The target is a BspA family leucine-rich repeat surface protein from Olsenella sp. AM30-3LB, or possibly one domain of it: HFDTSQVTDMRWMFRGCESLTSLDVSSFDTSEVTDMDYMFYDCRSLTLLDVSHFDTSKVTSMRNMFYDCSSLNKITFGDKFVIN

The starting binder is an antibody Fv, with each chain numbered sequentially: VH: DVQLQQSGAELVRPGASVKLSCKASGYTFPLATIHWVKQTPVHGLEWIGAIGFYIDATAYSQKFKGKATKTADKSSSTAYMELRSLTSEDSAVYYCTIWPFDNPKPMYWGQGTLVTVSS VL: DIVMTQSPKSMSMSVGERVTLSCKASENDDYYISWYQQKPEQSPKLLIYGDSTRYTGVPDRFTGSGSATDFTLTLSSVQAEDLADYYCGQYDPFRFTFGAGTKLELK

This is the structural model for those sequences.
């Protein structure tokens, strides 16, 4: 599994995963991330997304992070998900 | 039919607070975001901030941090904005607009609420 | 902070004339822009989103174009009902920034 504890840039990480119906990001450490632009852009088949463990306190940009996730009907945010 | 019904006009004194409401109905998208916009002749349209009915998070324009606070009641589909420490510069029409979280575009607007701050 | 600069501030037109309104962003930050029409005592109405996509029911005489920092709204043949204030702005779920507007008036 990928260690994200030092990652600062998660831009475009799942951009265009149009056929993906589920996605488990529970292992991601976002505490040092500063940019999440387009991270889930165009994930058209995703119905649920759990980002309750995301810490966005250092994130300065989330441009179009969830744009055109047209099947998404539930998203779970945590206490550290803040929008700057 | 998507409708946004805003609370009525307010005449208030300097230093007071006012709480504006925006009740949404008729929308079918499950993830909805309410944005608040101030309009004056001098500045035109200015974004104040956003709040989601299904998102426990808020966003504010830097200009309006400390002036405005926003809350939402999911069960009644009503967003609120409180303006504090009012001055004559807060006199404006305040709009709310609603759009889907996943495909944003400001296509539905409330009728506006006139706030007049007068001593 | 991004500044959206609209020009001209106002314009007097005759019905049937072609009109081009300008909207410039202070930097290229790759946000989508939108255009709004506002008539006196009415709420703004969406005309164009995603830089150039007409919203449902908007007549095709309205055309949005441009990219990066320079955007335009063109009316190919102005009608009496088009006399209004026009605003551009950048948007996404967590951000919404407007220009100061252009007033389109009857000559």

Binder residues are marked heavy or light; all others belong to the target. The site consists mostly of loops. Heavy CDR-H1 and CDR-H2 face a hydrophobic stretch that includes Leu72, Ile75, Phe77 and Ile83, while CDR-H3 meets Phe66, Tyr67 and Asp68. Light CDR-L1 covers a more polar patch formed by Tyr38, Tyr41, Arg63 and Asn64.

Every structure and outcome here is computed, and none is measured. Each round mutates the best design so far, called the reference.

Round 1 changes heavy proline 104 to serine and light phenylalanine 94 to tyrosine, and is predicted to be strongly deleterious. In the reference, heavy Pro104 rests on Tyr67 and light Phe94 on Ile83. A looser loop or a hydroxyl beside a hydrocarbon could be responsible, but the variant cannot be placed reliably, and it is discarded.

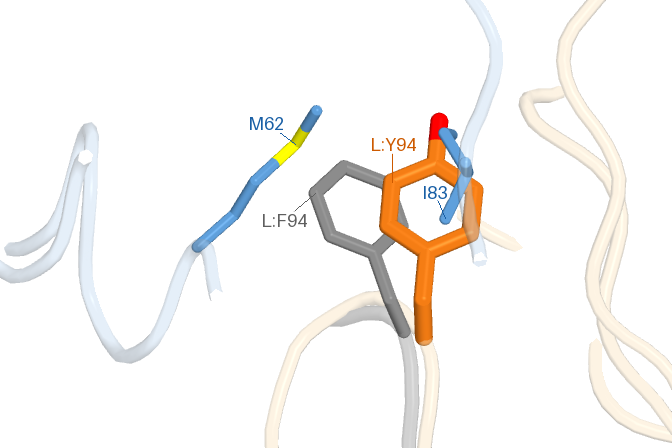
Light phenylalanine 94 to tyrosine, overlaid on the reference pose near Met62 and Ile83, with the old side chain gray, the new one orange and target residues blue. Throughout, dashed lines are the polar contacts of just the one model drawn; the text follows the consensus of the predictions, so the two can differ.

Round 2 combines heavy isoleucine 55 to proline, aspartate 102 to arginine and proline 104 to glutamate. The set is computed to be unfavorable and is dropped. The original residues respectively touch Phe77, pair backbones with Asp68 and lie against Tyr67. With the new pose uncertain, the effects of altered charge and backbone flexibility cannot be separated.

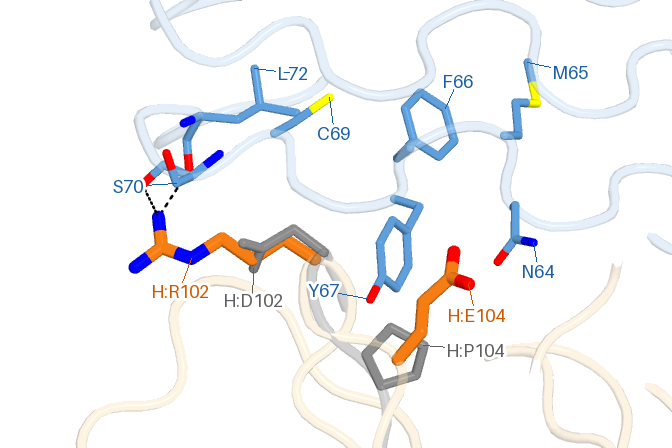
Heavy aspartate 102 to arginine and proline 104 to glutamate, near target Phe66, Tyr67 and Cys69.

In round 3, heavy leucine 31 to alanine and phenylalanine 101 to tyrosine are predicted to impair binding severely. Heavy Leu31 ordinarily covers Leu72 and Ile75, and heavy Phe101 meets Phe66. Shortening one and making the other more polar may weaken this hydrophobic cluster, though no dependable pose confirms it. The reference stands.

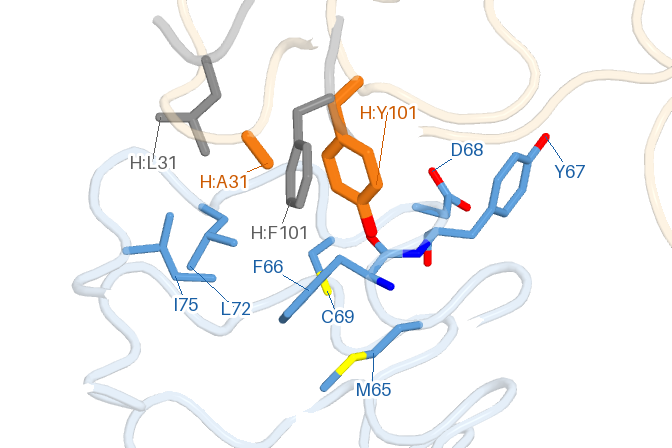
Heavy leucine 31 to alanine and phenylalanine 101 to tyrosine, overlaid on the reference pose near target Phe66, Leu72 and Ile75.

Round 4 tests heavy leucine 31 to proline alone, which is predicted to be deleterious and is not kept. The pose is again unresolved. Proline, like alanine, lacks leucine's reach, so poorer coverage of Leu72 and Ile75 is a plausible common cause.

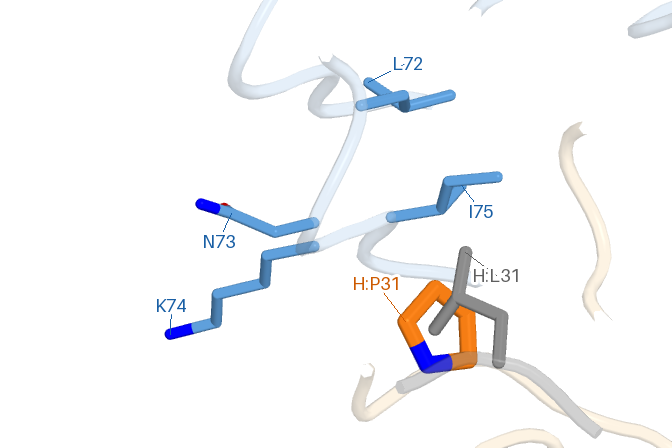
Heavy leucine 31 to proline, beside target Leu72, Asn73, Lys74 and Ile75.

Round 5 pairs heavy phenylalanine 101 to methionine with light aspartate 30 to tryptophan, and is computed to be highly unfavorable. The first mutation removes the ring that meets Phe66. The second replaces a small acid that hydrogen-bonds to Tyr38 and lies against Arg63. A bulky indole may fit poorly there, but the variant has no trustworthy placement, and both mutations are set aside.

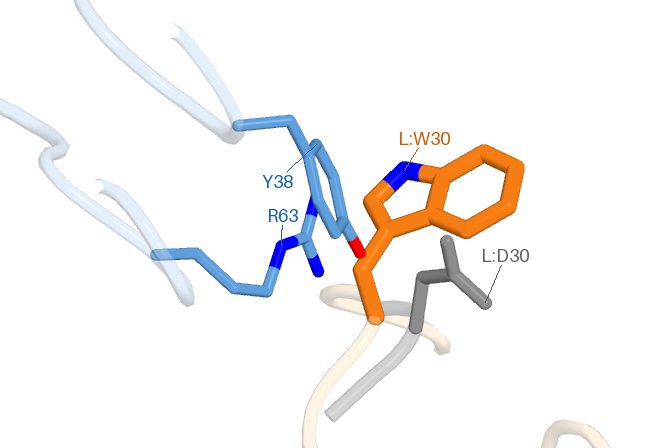
Light aspartate 30 to tryptophan, overlaid on the reference pose near target Tyr38 and Arg63.

In round 6, heavy isoleucine 55 to alanine and light tyrosine 32 to methionine are together predicted to be neutral. Heavy Ala55 still reaches Phe77, and neighboring heavy Tyr54 gains contact with Ile75 and Phe77. Light Met32 gives up the tyrosine's hydrogen bond to Tyr41 and its contact with Asn64, settling against Tyr67. Gains and losses may cancel, and the reference is unchanged.

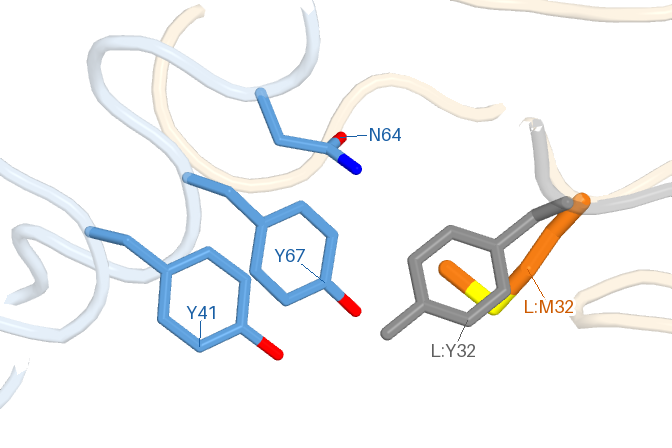
Light tyrosine 32 to methionine, among target Tyr41, Asn64 and Tyr67.

Round 7 changes heavy aspartate 102 to threonine and is predicted to improve binding. The backbone hydrogen bond with Asp68 persists, while threonine adds a hydrogen bond to the Cys69 backbone and nestles against Cys69 and Leu72. Its hydroxyl and methyl groups probably suit this partly polar, partly hydrophobic spot better than a carboxylate does. Although light Tyr32 loses touch with Asn64, the variant becomes the reference.

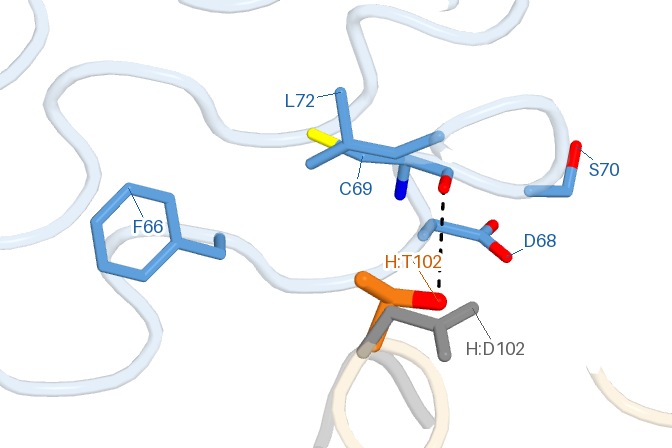
Heavy aspartate 102 to threonine, beside target Asp68, Cys69 and Leu72.

Round 8 brings heavy aspartate 56 to glutamate and threonine 102 to alanine, a pair computed to be unfavorable. Heavy Asp56 only grazes Phe77, and glutamate finds no stable partner. Heavy Ala102 still touches Cys69, but loses Leu72 and the hydrogen bonds. That loss is the likelier cause, and a new contact between heavy Leu31 and Lys74 does not appear to offset it. Neither mutation is retained.

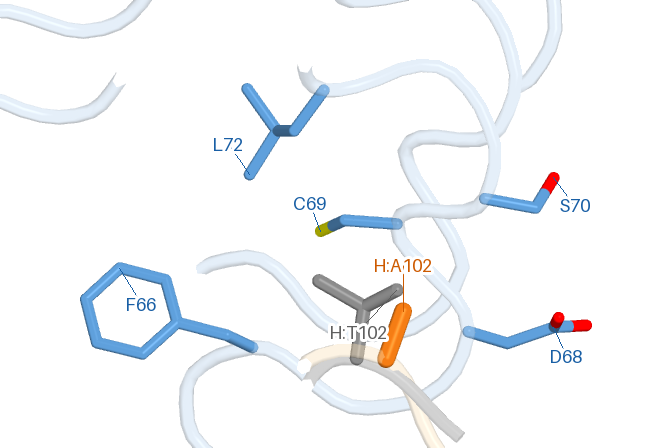
Heavy threonine 102 to alanine, beside target Asp68, Cys69 and Leu72.

In round 9, heavy glycine 52 to phenylalanine and phenylalanine 101 to valine are predicted to be beneficial, and both carry forward. Heavy Phe52 reaches Ile83 from a previously idle position, whereas heavy Val101 largely withdraws from Phe66 and Ile75. Elsewhere, heavy Tyr54 takes up contact with Phe77 as heavy Ala57 loses it, heavy Ile55 meets Phe81, and light Asp92 meets Arg63. Broader CDR-H2 packing may explain the gain, but neither mutation is tested alone.

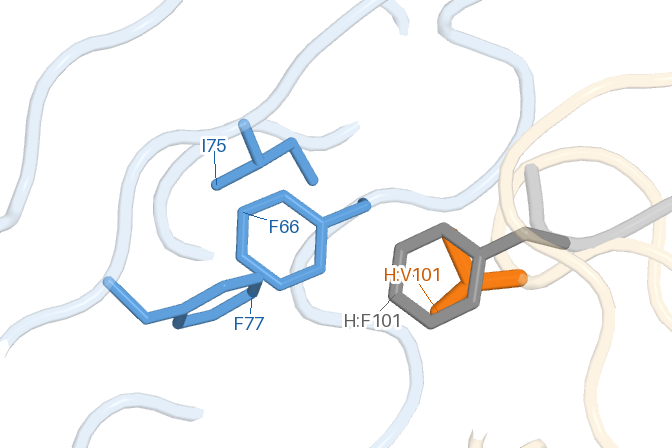
Heavy phenylalanine 101 to valine, near target Phe66, Ile75 and Phe77.

Round 10 changes light tyrosine 31 to tryptophan and phenylalanine 94 to tyrosine, and is predicted to impair binding sharply. Both positions keep their partners: Arg63 for the first, Met62 and Ile83 for the second. Elsewhere, light Asp30 loses its hydrogen bonds to Tyr38 and heavy Thr102 leaves Leu72, while heavy Val101 gains Phe66. The larger rings may shift the fit, although these contacts explain so large an effect only in part. The reference holds.

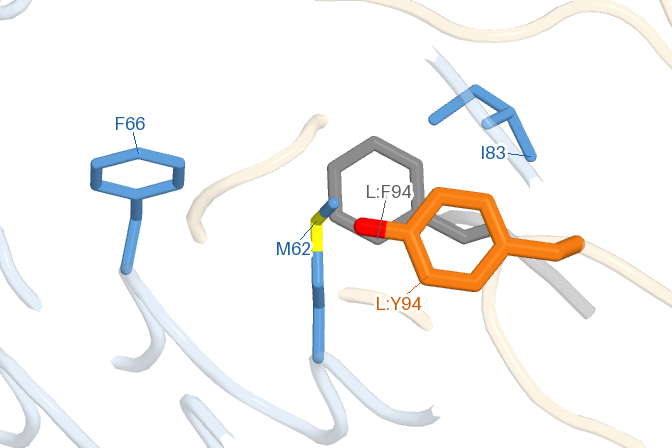
Light phenylalanine 94 to tyrosine, near target Met62, Phe66 and Ile83.

Round 11 introduces heavy isoleucine 34 to leucine, heavy alanine 57 to isoleucine and light glycine 50 to glutamate. The combination is computed to be favorable and becomes the reference. Where alanine only brushes Phe81 and Ile83, heavy Ile57 spans both and Phe77 too, as suits a branched hydrocarbon. Light Glu50 supplies a new hydrogen bond to Tyr67, while heavy residue 34 stays off the interface.

The neighbors also rearrange. Heavy Phe52 moves from Ile83 to Phe77, heavy Ala59 meets Ile83 and heavy Val101 meets Phe66, while heavy Tyr54 and Ile55 release Phe77 and Phe81, respectively. The added packing and the hydrogen bond may both contribute.

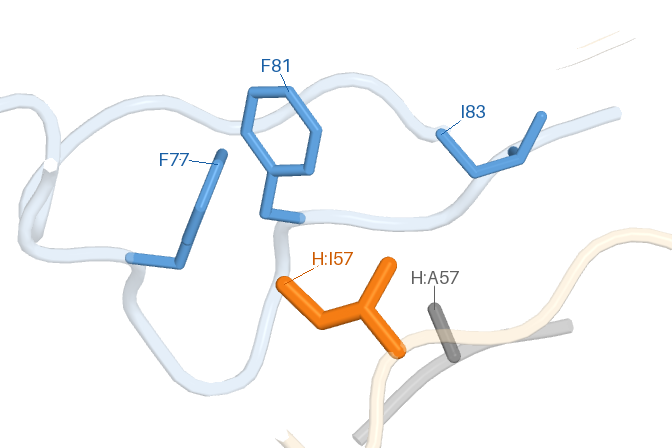
Heavy alanine 57 to isoleucine, facing target Phe77, Phe81 and Ile83.

Round 12 combines heavy isoleucine 57 to valine, heavy threonine 58 to phenylalanine and light aspartate 30 to asparagine, with a neutral predicted effect. Valine keeps the same hydrophobic partners, heavy residue 58 still only skims Ile83, and heavy Phe52 adds Ile75. Light Asn30 trades hydrogen bonding with Tyr38 for a backbone hydrogen bond to Arg63, suggesting that the link to Tyr38 is replaceable. None of the mutations is adopted.

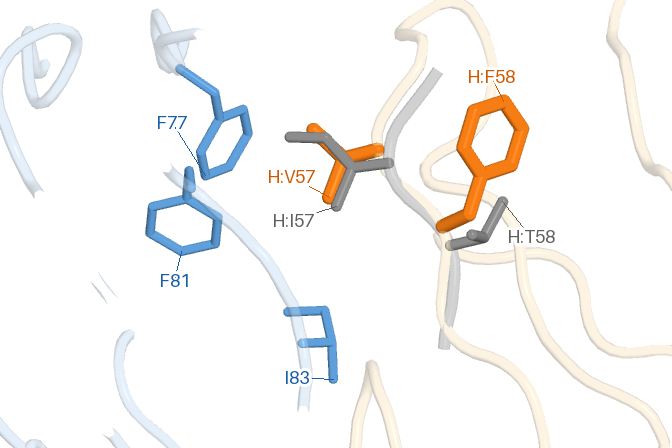
Heavy isoleucine 57 to valine and threonine 58 to phenylalanine, near target Phe77, Phe81 and Ile83.

In round 13, heavy phenylalanine 52 to leucine and light tyrosine 31 to glycine are predicted to improve binding, and both enter the reference. Leucine preserves the contact with Phe77. Glycine surrenders most of the tyrosine's contact with Arg63, and light Asp29 now forms a salt bridge with that arginine. Removing the ring may let the opposite charges approach, though leucine could share the credit.

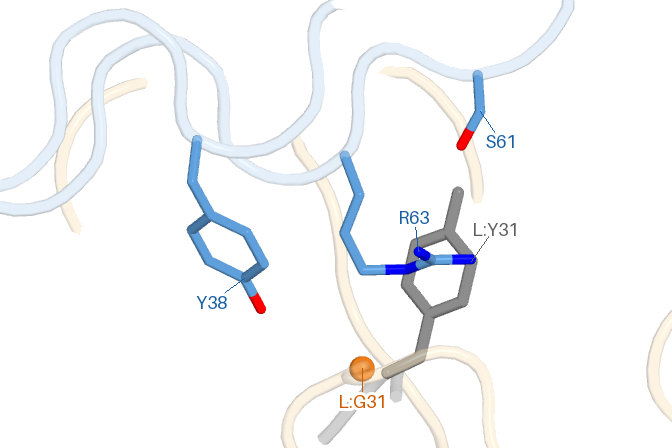
Light tyrosine 31 to glycine, near target Tyr38, Ser61 and Arg63.

Round 14 changes only light glutamate 50 to aspartate, and is predicted to be deleterious. Both acids hydrogen-bond to Tyr67, but only glutamate also lies against it. Aspartate avoids the nearby negative charge of Asp68, and light Asp92 gains contact with Asn64, yet the packing afforded by the longer side chain apparently matters more. Glutamate stays.

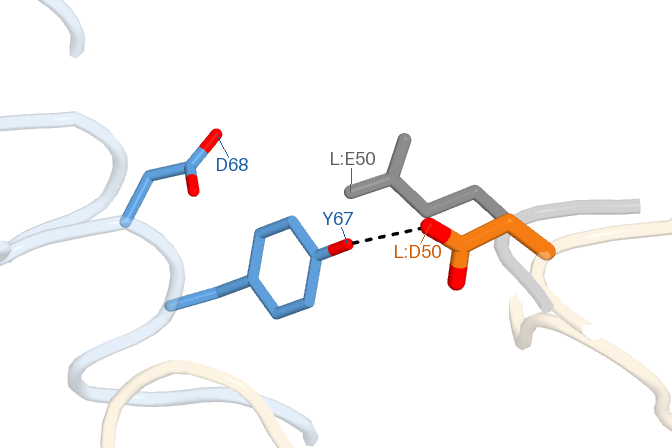
Light glutamate 50 to aspartate, beside target Tyr67 and Asp68.

Round 15 joins heavy threonine 58 to isoleucine with light glycine 31 to threonine and light tyrosine 49 to phenylalanine. The result is computed to be unfavorable and is not carried forward. Heavy residue 58 remains at the fringe of Ile83, light residue 49 loses a faint contact with Tyr67, and light Thr31 gains both packing and a hydrogen bond with Arg63. The contacts do not account for the decline.

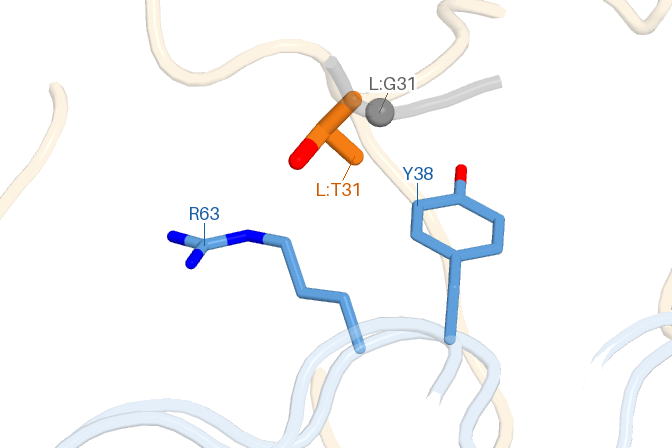
Light glycine 31 to threonine, near target Tyr38 and Arg63.

The best design overall is the reference from round 13, which is predicted to bind far better than the starting antibody. It carries heavy Leu34, Leu52, Ile57, Val101 and Thr102, together with light Gly31 and Glu50.

Its sequence is: VH: DVQLQQSGAELVRPGASVKLSCKASGYTFPLATLHWVKQTPVHGLEWIGAILFYIDITAYSQKFKGKATKTADKSSSTAYMELRSLTSEDSAVYYCTIWPVTNPKPMYWGQGTLVTVSS VL: DIVMTQSPKSMSMSVGERVTLSCKASENDDGYISWYQQKPEQSPKLLIYEDSTRYTGVPDRFTGSGSATDFTLTLSSVQAEDLADYYCGQYDPFRFTFGAGTKLELK

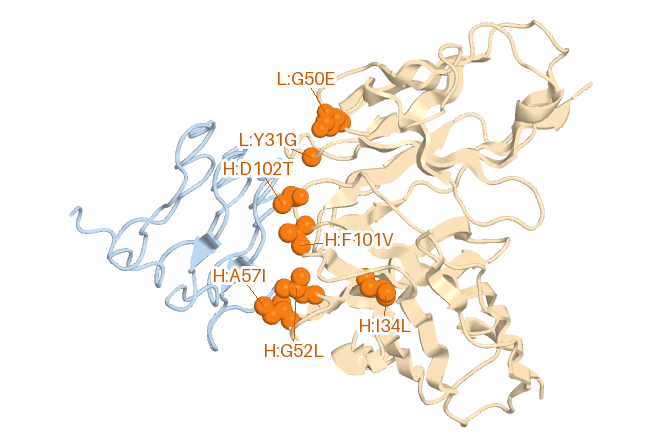
The final complex, with the target pale blue, the binder pale orange and side chains that differ from the start as orange spheres.

The predictions favor a binder that covers the target's hydrophobic stretch with nonpolar side chains: leucine at heavy 31 against Leu72 and Ile75, leucine at heavy 52 against Phe77, isoleucine or valine at heavy 57 across Phe77, Phe81 and Ile83, and phenylalanine at light 94 against Met62 and Ile83. Along Tyr67, Asp68 and Cys69, they favor hydrogen bonding combined with packing, supplied by heavy Thr102, Asn103 and Pro104 and by light Glu50 and Tyr91. At Arg63, they favor an acid at light 29, with glycine at light 31.

Single mutations argue most directly against proline at heavy 31 and aspartate at heavy 102 or light 50. With less certainty, because these changes occur only in combinations, the predictions also disfavor replacing heavy Pro104, adding a hydroxyl to light Phe94, or placing tryptophan at light 30 or 31.